# Side-chain swaps in a minibinder against an acyl-CoA thioester hydrolase

The target was an acyl-CoA thioester hydrolase from Cytophagales.

Target sequence: MYSYDTHIRVRYAETDQMGYVYHGNYAAYFEVARTEAFRQLGIRYKDLEADGVGMPVGEIRTRFRRPARYDDLLTVRLLLRQPPEGSRILFEYEIRNEADELLTEGHTLMVFVSMATGRPGAIPADIQAKLAPYFTDDETAGPLTPPKAPTDAPAPAAFLK

Starting binder: DKEKWKKLLEEFYKDSLDGNDLDIYIKLDIDDDGDVTVKLIVSNDDNEIYASKKGKPPLFNFSSDDDDEDELFEHFLDNFGFAFFFS

Predicted structure:
């Protein structure tokens, strides 16, 4: 398993009039955590892009337990519990405040794509090599399993009514 | 209908402050024909909103007055940084 902690000070511009972080800014916090974790592994996003490889988000889940507030010092813990598989990598996140209270949980399923075609492609070999030490043969790659999504029972278009 | 969406989102937000966990889930799927499906689920302990939109990129046309549903998806997708799939 790989884990990396990033610290983020909540800025005023990230909050609503009540001083609470807008729900969408958590995706930006997840992105900072991914970027810093890859940088710690010696992987820079700009180098991936220079090689024609993108890593867009294909799925995001954010579960909010308590709001983050202006001037909080957040610990964004990135977790890679499963080795990358196929063209995909599953990151999980936990966000805590200075009192060690769990504020937010989430995940992003990322897809490695060719920027020229937009189609999924193989995960770069150097990324697999840098992550390999964190997984044993007992943790060999299988299908990626996100944390359970909310119920997919179709809320009909009745919400729009 | 913008007022209806705003009111519902404010109700979910207030419920999350009262100890009801708020859960926001967004998934993008691209099929073999290049069509993009976006699924959105917003839920707490008491309530759930589900919406889905499918089409070819650009999936949303914000210059059209007829696309109130696009405004809902724009709200969540802009707030969650899915710009890669907008353009």
């Amino acid at each position: 398993m790989y884990s990396y902690d990033t610290h983020i000070r909540v800025r005023y511009a990230e909050t609503d009039q009540m001083g609470y972080v807008y729900h969408g800014n958590y995706a930006a916090y997840f992105e900072v955590a991914r970027t810093e974790a890859f940088r710690q592994l010696g992987i820079r996003y700009k180098d991936l892009e220079a090689d024609g490889v993108g890593m867009p988000v294909g799925e995001i889940r954010t579960r909010f337990r308590r709001p983050a507030r202006y001037d909080d010092l957040l610990t964004v813990r990135l977790l890679l519990r499963q080795p990358p598989e196929g063209s995909r990598i599953l990151f999980e996140y936990e966000i805590r405040n200075e009192a060690d209270e769990l504020l937010t949980e989430g995940h992003t399923l990322m897809v490695f794509v060719s920027m020229a075609t937009g189609r999924p492609g193989a995960i770069p070999a150097d990324i697999q090599a840098k992550l390999a030490p964190y997984f044993t043969d007992d943790e060999t790659a299988g299908p990626l399993t996100p944390p359970k999504a909310p119920t997919d029972a179709p809320a009909p278009a009745a919400f729009l009514k | 209908d913008k007022e209806k969406w705003k009111k519902l989102l404010e109700e979910f937000y207030k419920d999350s402050l009262d100890g009801n966990d708020l859960d926001i889930y967004i998934k993008l799927d691209i099929d073999d024909d290049g069509d993009v499906t976006v699924k959105l689920i917003v839920s707490n302990d008491d309530n759930e909103i589900y919406a889905s939109k499918k089409g070819k990129p650009p999936l949303f046309n914000f210059s059209s007055d007829d696309d109130d549903e696009d405004e809902l998806f724009e709200h969540f997708l802009d707030n969650f940084g899915f710009a890669f799939f907008f353009s």

All structures and binding effects described here were computed, not measured.

## Design 1: D21->E + F80->Y

Both swaps lay in binder loops. D21 formed salt bridges with target R63 and R65, and F80 rested against target H23, G24, A27 and I60. Predicted binding improved, and this design became the template.

In a shifted pose, E21 kept both salt bridges, while Y80 retained the ring's contacts and added hydrogen bonds to target H23. Those bonds may have helped, but neither swap was tested alone.

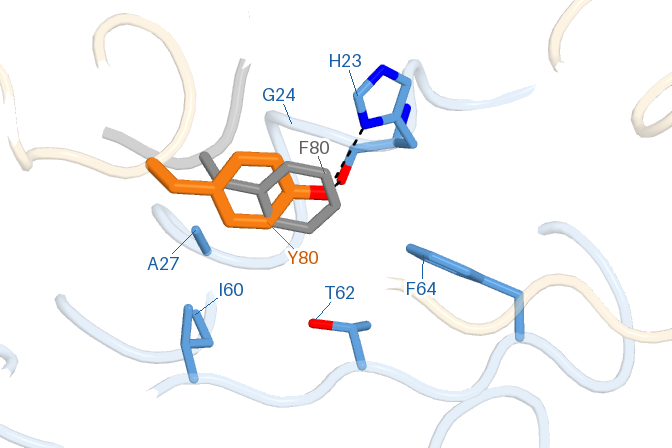
F80->Y beside target H23, G24, A27 and I60, with the old side chain gray, the new one orange and target residues blue. Each close-up shows one of several predicted models, with close polar atoms joined by dashes; the text follows the consensus of the predictions, so the two can differ.

## Design 2: F12->L + I26->M + F76->R

The binder's helical residues F12 and F76 touched target F64 and H23, respectively. I26, in the first strand, met target I60 through both backbone and side chain. The modelled interaction got weaker.

The pose moved, L12 lost contact, and M26 kept only the backbone bond. R76 formed a salt bridge with target E49, which probably could not offset the lost hydrophobic packing.

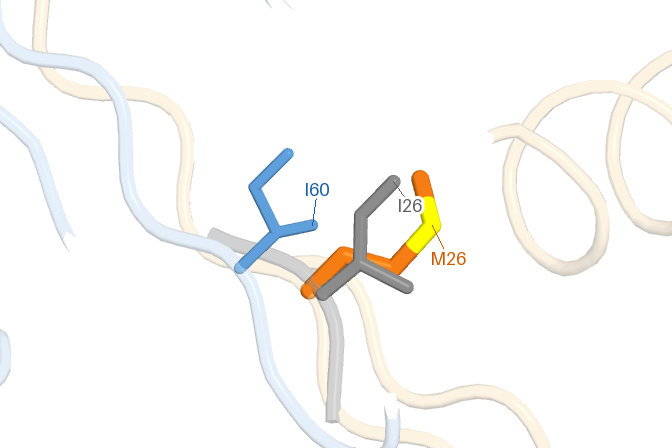
I26->M next to target I60.

## Design 3: G19->F + N20->Y + Y80->A

Binder loop residues G19 and N20 had no stable contacts, whereas Y80 filled the patch between target H23 and I60. The combination was computed to be unfavorable.

The binder shifted, and its new Y20 lay along target R65 to P67, while F19 found no partner. A80 only grazed target A27 and I60, suggesting that a methyl group was too small to replace the ring.

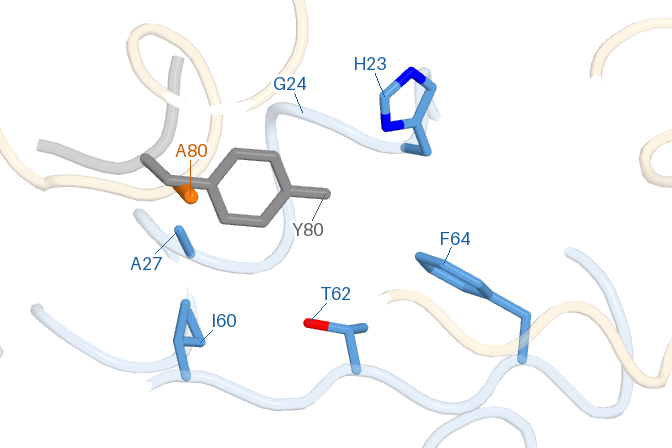
Y80->A beside target H23, G24, A27 and I60.

## Design 4: L17->K + G34->A + F82->I

In the template, helical L17 and strand residue G34 made no lasting contact, and loop residue F82 lay on target V57 and I60. Predicted binding was essentially unchanged, and the template was kept.

K17 approached the like charge of target R69, A34 stayed free, and I82 only brushed target I60. New packing of binder F85 on target P56 may have compensated.

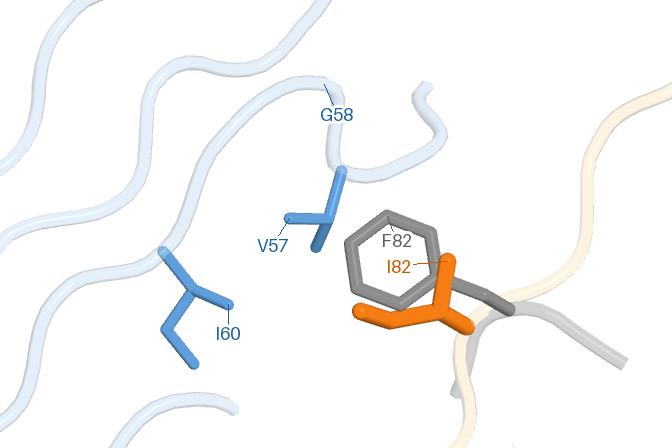
F82->I near target V57, G58 and I60.

## Design 5: L17->Q + K27->R + K39->L

Of these binder residues, only K27 in the first strand consistently touched the target, at E59. The design scored above the template in the prediction and replaced it.

R27 kept that contact, reached target L160 and hydrogen-bonded to the backbone of target P154. L39, in the second strand, covered target A153, while Q17 skimmed target R66. Binder D29 also gained a bond to the backbone of target A157. A better hold on the target's C-terminal tail was the likely benefit.

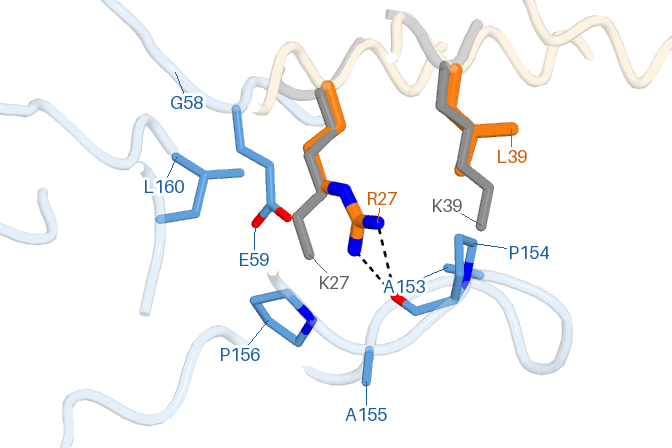
K27->R + K39->L with target E59, A153, P154 and L160.

## Design 6: F12->Y + R27->Y + F82->Y

Binder F12 now lay along target F64 to P67, R27 linked target E59 to the tail, and F82 covered target V57, G58 and I60. Predicted binding was sharply reduced.

Y12 stayed engaged, but Y27 lost the bond to target P154, Y82 lost contact, and binder D29 loosened from the tail. Since I82 had been tolerated with little packing, disruption of the tail or the added hydroxyl at 82 may have mattered more than the lost ring contacts.

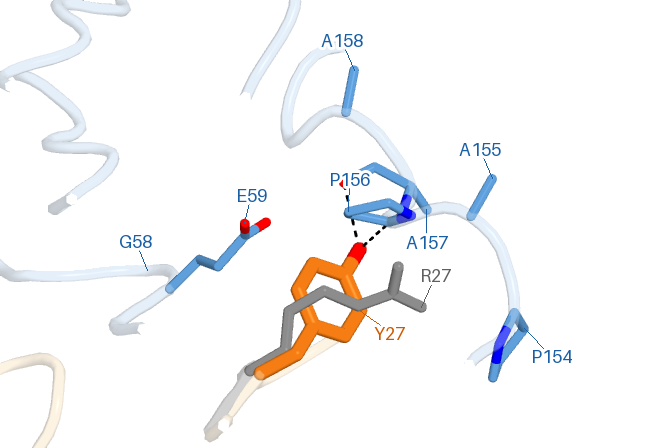
R27->Y near target E59, P154 and P156.

## Design 7: F12->L + I30->T

Binder F12 touched target F64 to P67. I30, in the first strand, paired with the backbone of target A158 and F159 and leaned on the F159 side chain. The swaps were expected to hurt binding.

Neither new residue held a contact, and binder Y13 changed partners. Smaller, more polar threonine probably suited target F159 poorly, although L12 could also have contributed.

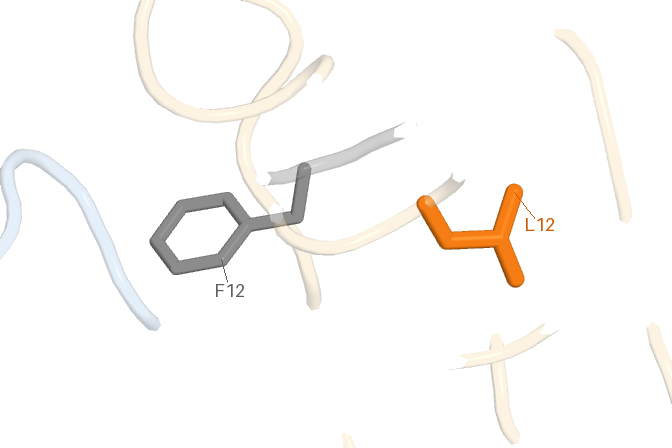
F12->L with the old binder laid onto the new pose and no target residue close enough to draw.

## Design 8: L9->M + I24->E + D29->W

The binder's helical L9 touched target H23, and strand residue I24 touched target H23 and F64. D29 hydrogen-bonded to the backbone of target A157, F159 and L160. The modelled interaction became much weaker.

The pose shifted and M9 lost contact. E24 kept its backbone bond to target T62 but placed a charge against target F64. W29 rested on target A158 without the aspartate's bonds. Both strand swaps were plausible causes.

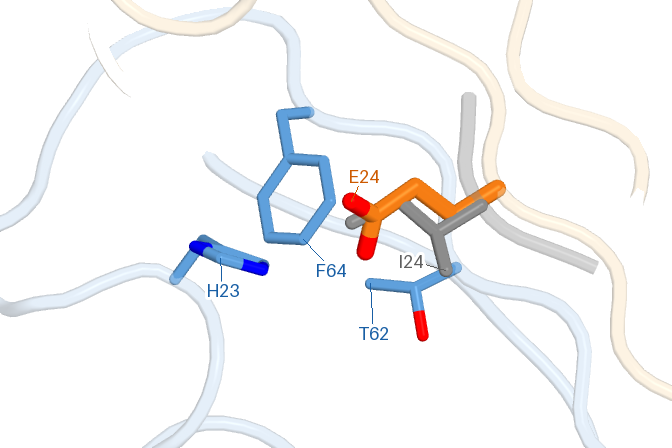
I24->E beside target H23, T62 and F64.

## Design 9: S16->N + S43->R + Y80->F

Binder S16, in the first helix, touched target P67, and S43, in the second strand, had no regular partner. Y80 hydrogen-bonded to target H23. This set was computed to be favorable and became the template.

N16 bonded to target H23 and the backbone of target F64, and R43 formed a salt bridge with target D152 in the tail. The restored F80 covered target G24, A27 and I60. The tyrosine hydroxyl thus appeared dispensable here, perhaps because N16 now engaged the histidine.

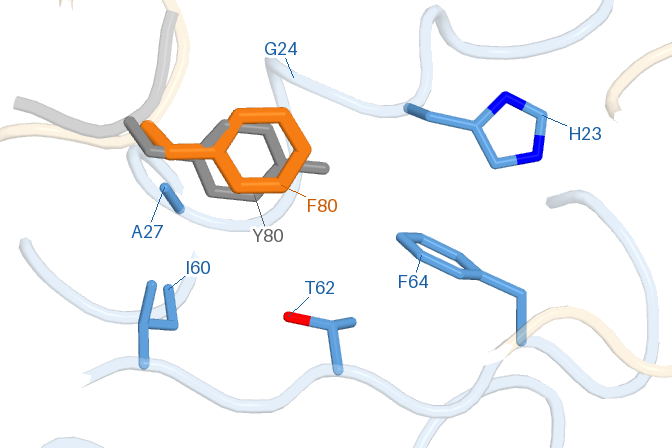
Y80->F beside target H23, G24, A27 and I60.

## Design 10: N16->Q + I24->V + L28->F

Binder N16 bonded to target H23 and F64, I24 lay against target F64, and L28 paired with the backbone of target G58. Predicted binding fell far below that of the template.

The longer Q16 lost its hydrogen bonds, and the shorter V24 no longer reached target F64. F28 added packing on target G58, but binder D29 lost its bonds to the tail. Side-chain length seemed important, though no swap was isolated.

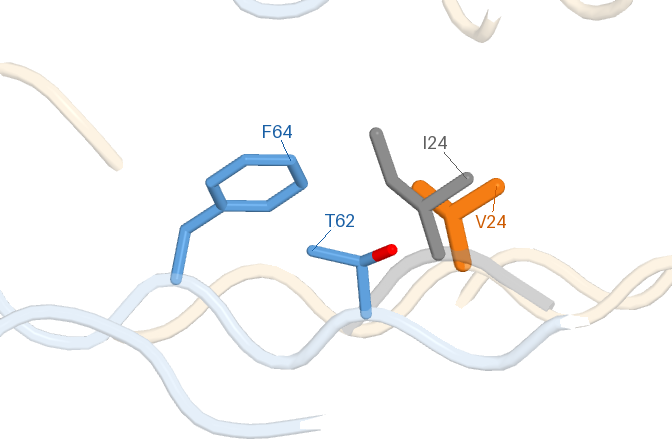
I24->V near target T62 and F64.

## Design 11: Y13->T + D32->V + N79->E

The binder's helical Y13 rested on target H23. Loop residue D32 lightly touched target A158, as helical N79 did target G24 and A27. Predicted binding was reduced.

T13 still met target H23, E79 grazed target G24, and V32 gained packing on target L160. However, binder R27 and D29 lost tail contacts, so the valine may have disturbed a better arrangement.

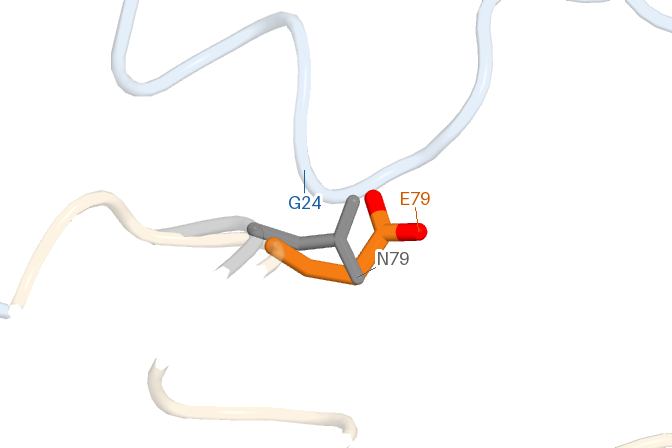
N79->E next to target G24.

## Design 12: L8->M + L9->Y + Y13->R

Among these residues of the binder's first helix, only Y13 had a persistent contact, with target H23. The modelled interaction stayed about as strong, and the swaps were not carried forward.

Y9 hydrogen-bonded to target H23, R13 formed a salt bridge with target D16, and M8 remained free. These exposed polar contacts may merely have balanced the lost ring packing.

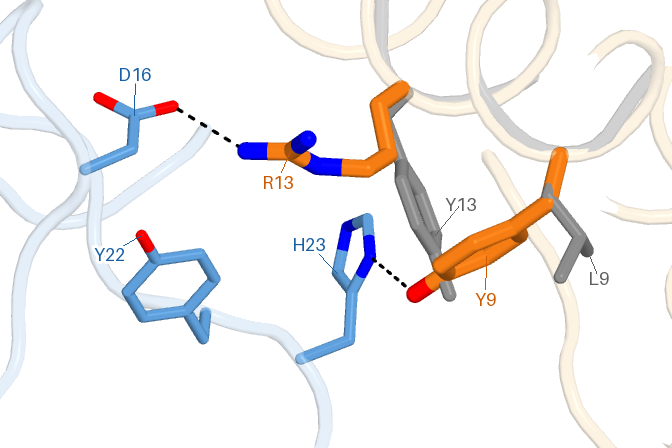
Y13->R + L9->Y with target D16, Y22 and H23.

## Design 13: Y25->L + L28->F

In the binder's first strand, Y25 hydrogen-bonded to target E59 and packed against target E59, R61, A149 and P150. L28 paired with target G58. The two swaps were computed to be unfavorable.

F28 preserved the backbone pairing, but L25 lost the hydrogen bond and touched only target E59 and R61. Binder R27 gained a salt bridge to target E59 and left target L160, while binder D29 lost bonds to the tail. The tyrosine had probably helped hold that segment in place.

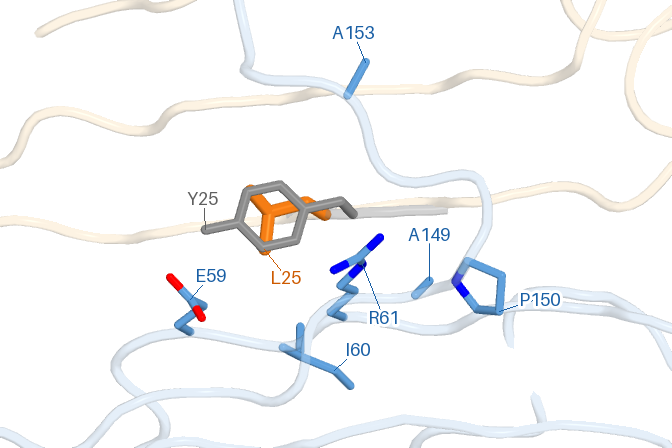
Y25->L with target E59, R61, A149 and P150.

## Design 14: Y25->L + Y50->V

Binder Y25 spanned target E59 and P150, while Y50, in the third strand, touched target D152 and bonded to its backbone. The design scored far below the template in the prediction.

The pose changed, L25 again fell short of the tail, and V50 made no stable contact. Removing both tyrosines probably left the tail with too little support.

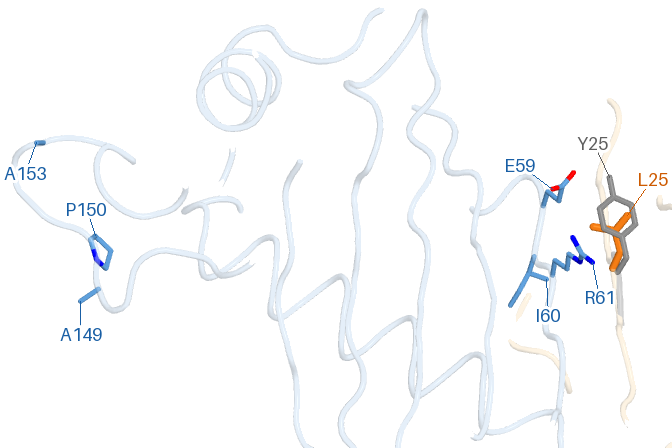
Y25->L beside target E59, R61, P150 and A153.

## Design 15: Y25->L + K54->V

The swap at binder Y25, which contacted target E59, R61, A149 and P150, was paired with one at K54, a third-strand residue with no steady partner. The pair was expected to hurt binding.

V54 made no contact either, and the tail again slipped from binder R27 and D29. This came closest to isolating Y25->L and suggested that leucine lacked the tyrosine's reach and hydrogen bonding.

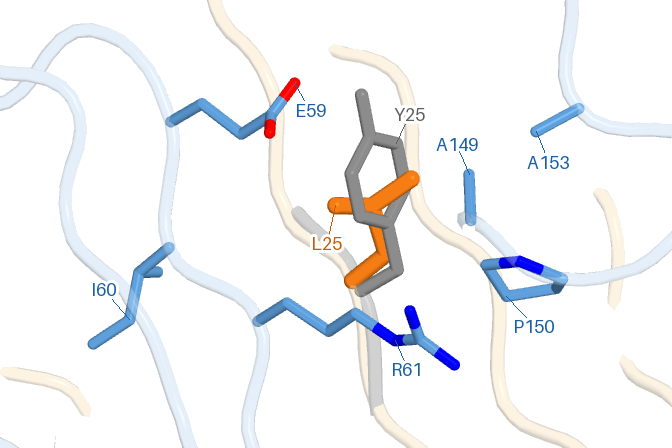
Y25->L near target E59, R61, A149 and P150.

## The final binder

Design 9 was the best overall, with a confidently modelled interface and predicted binding far above that of the start. It carried S16->N + L17->Q + D21->E + K27->R + K39->L + S43->R, with position 80 back at phenylalanine.

Final binder: DKEKWKKLLEEFYKDNQDGNELDIYIRLDIDDDGDVTVLLIVRNDDNEIYASKKGKPPLFNFSSDDDDEDELFEHFLDNFGFAFFFS

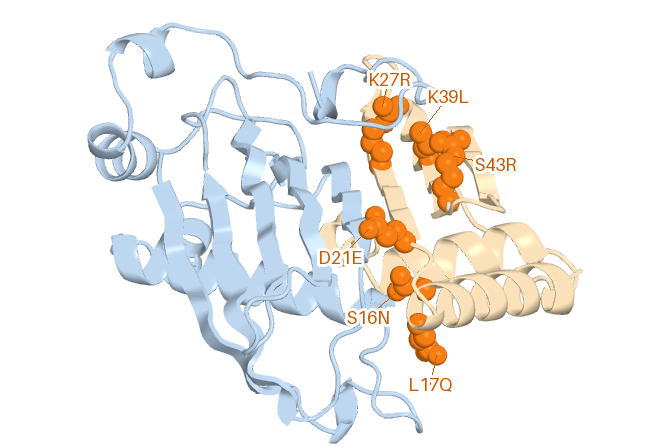
The final complex, with the target pale blue, the binder pale orange and side chains that differ from the start as orange spheres.

## What the target wanted from a binder

The predictions favored a binder strand, L22 to L28, paired by its backbone with target F64 to G58. Isoleucines at binder positions 24 and 26 suited target F64 and I60, while acidic E21 and D23 complemented target R65 and R61. They also favored an aromatic ring at binder position 80 over target G24, A27 and I60, and a short amide at 16 to bond with target H23 and F64.

The preferred designs also held the target's C-terminal tail. On the binder, this involved tyrosines at 25 and 50, arginines at 27 and 43, aspartate at 29 to bond with the tail's backbone, and hydrophobic residues at 30, 39 and 41.

The predictions argued against shortening binder Y25, Y50 or the ring at 80, placing a charge or a smaller residue at 24, lengthening N16, or putting aromatic rings at 27 to 29. Most of these inferences came from combined swaps, but the recurring pattern was that new contacts elsewhere did not make up for a loosened tail.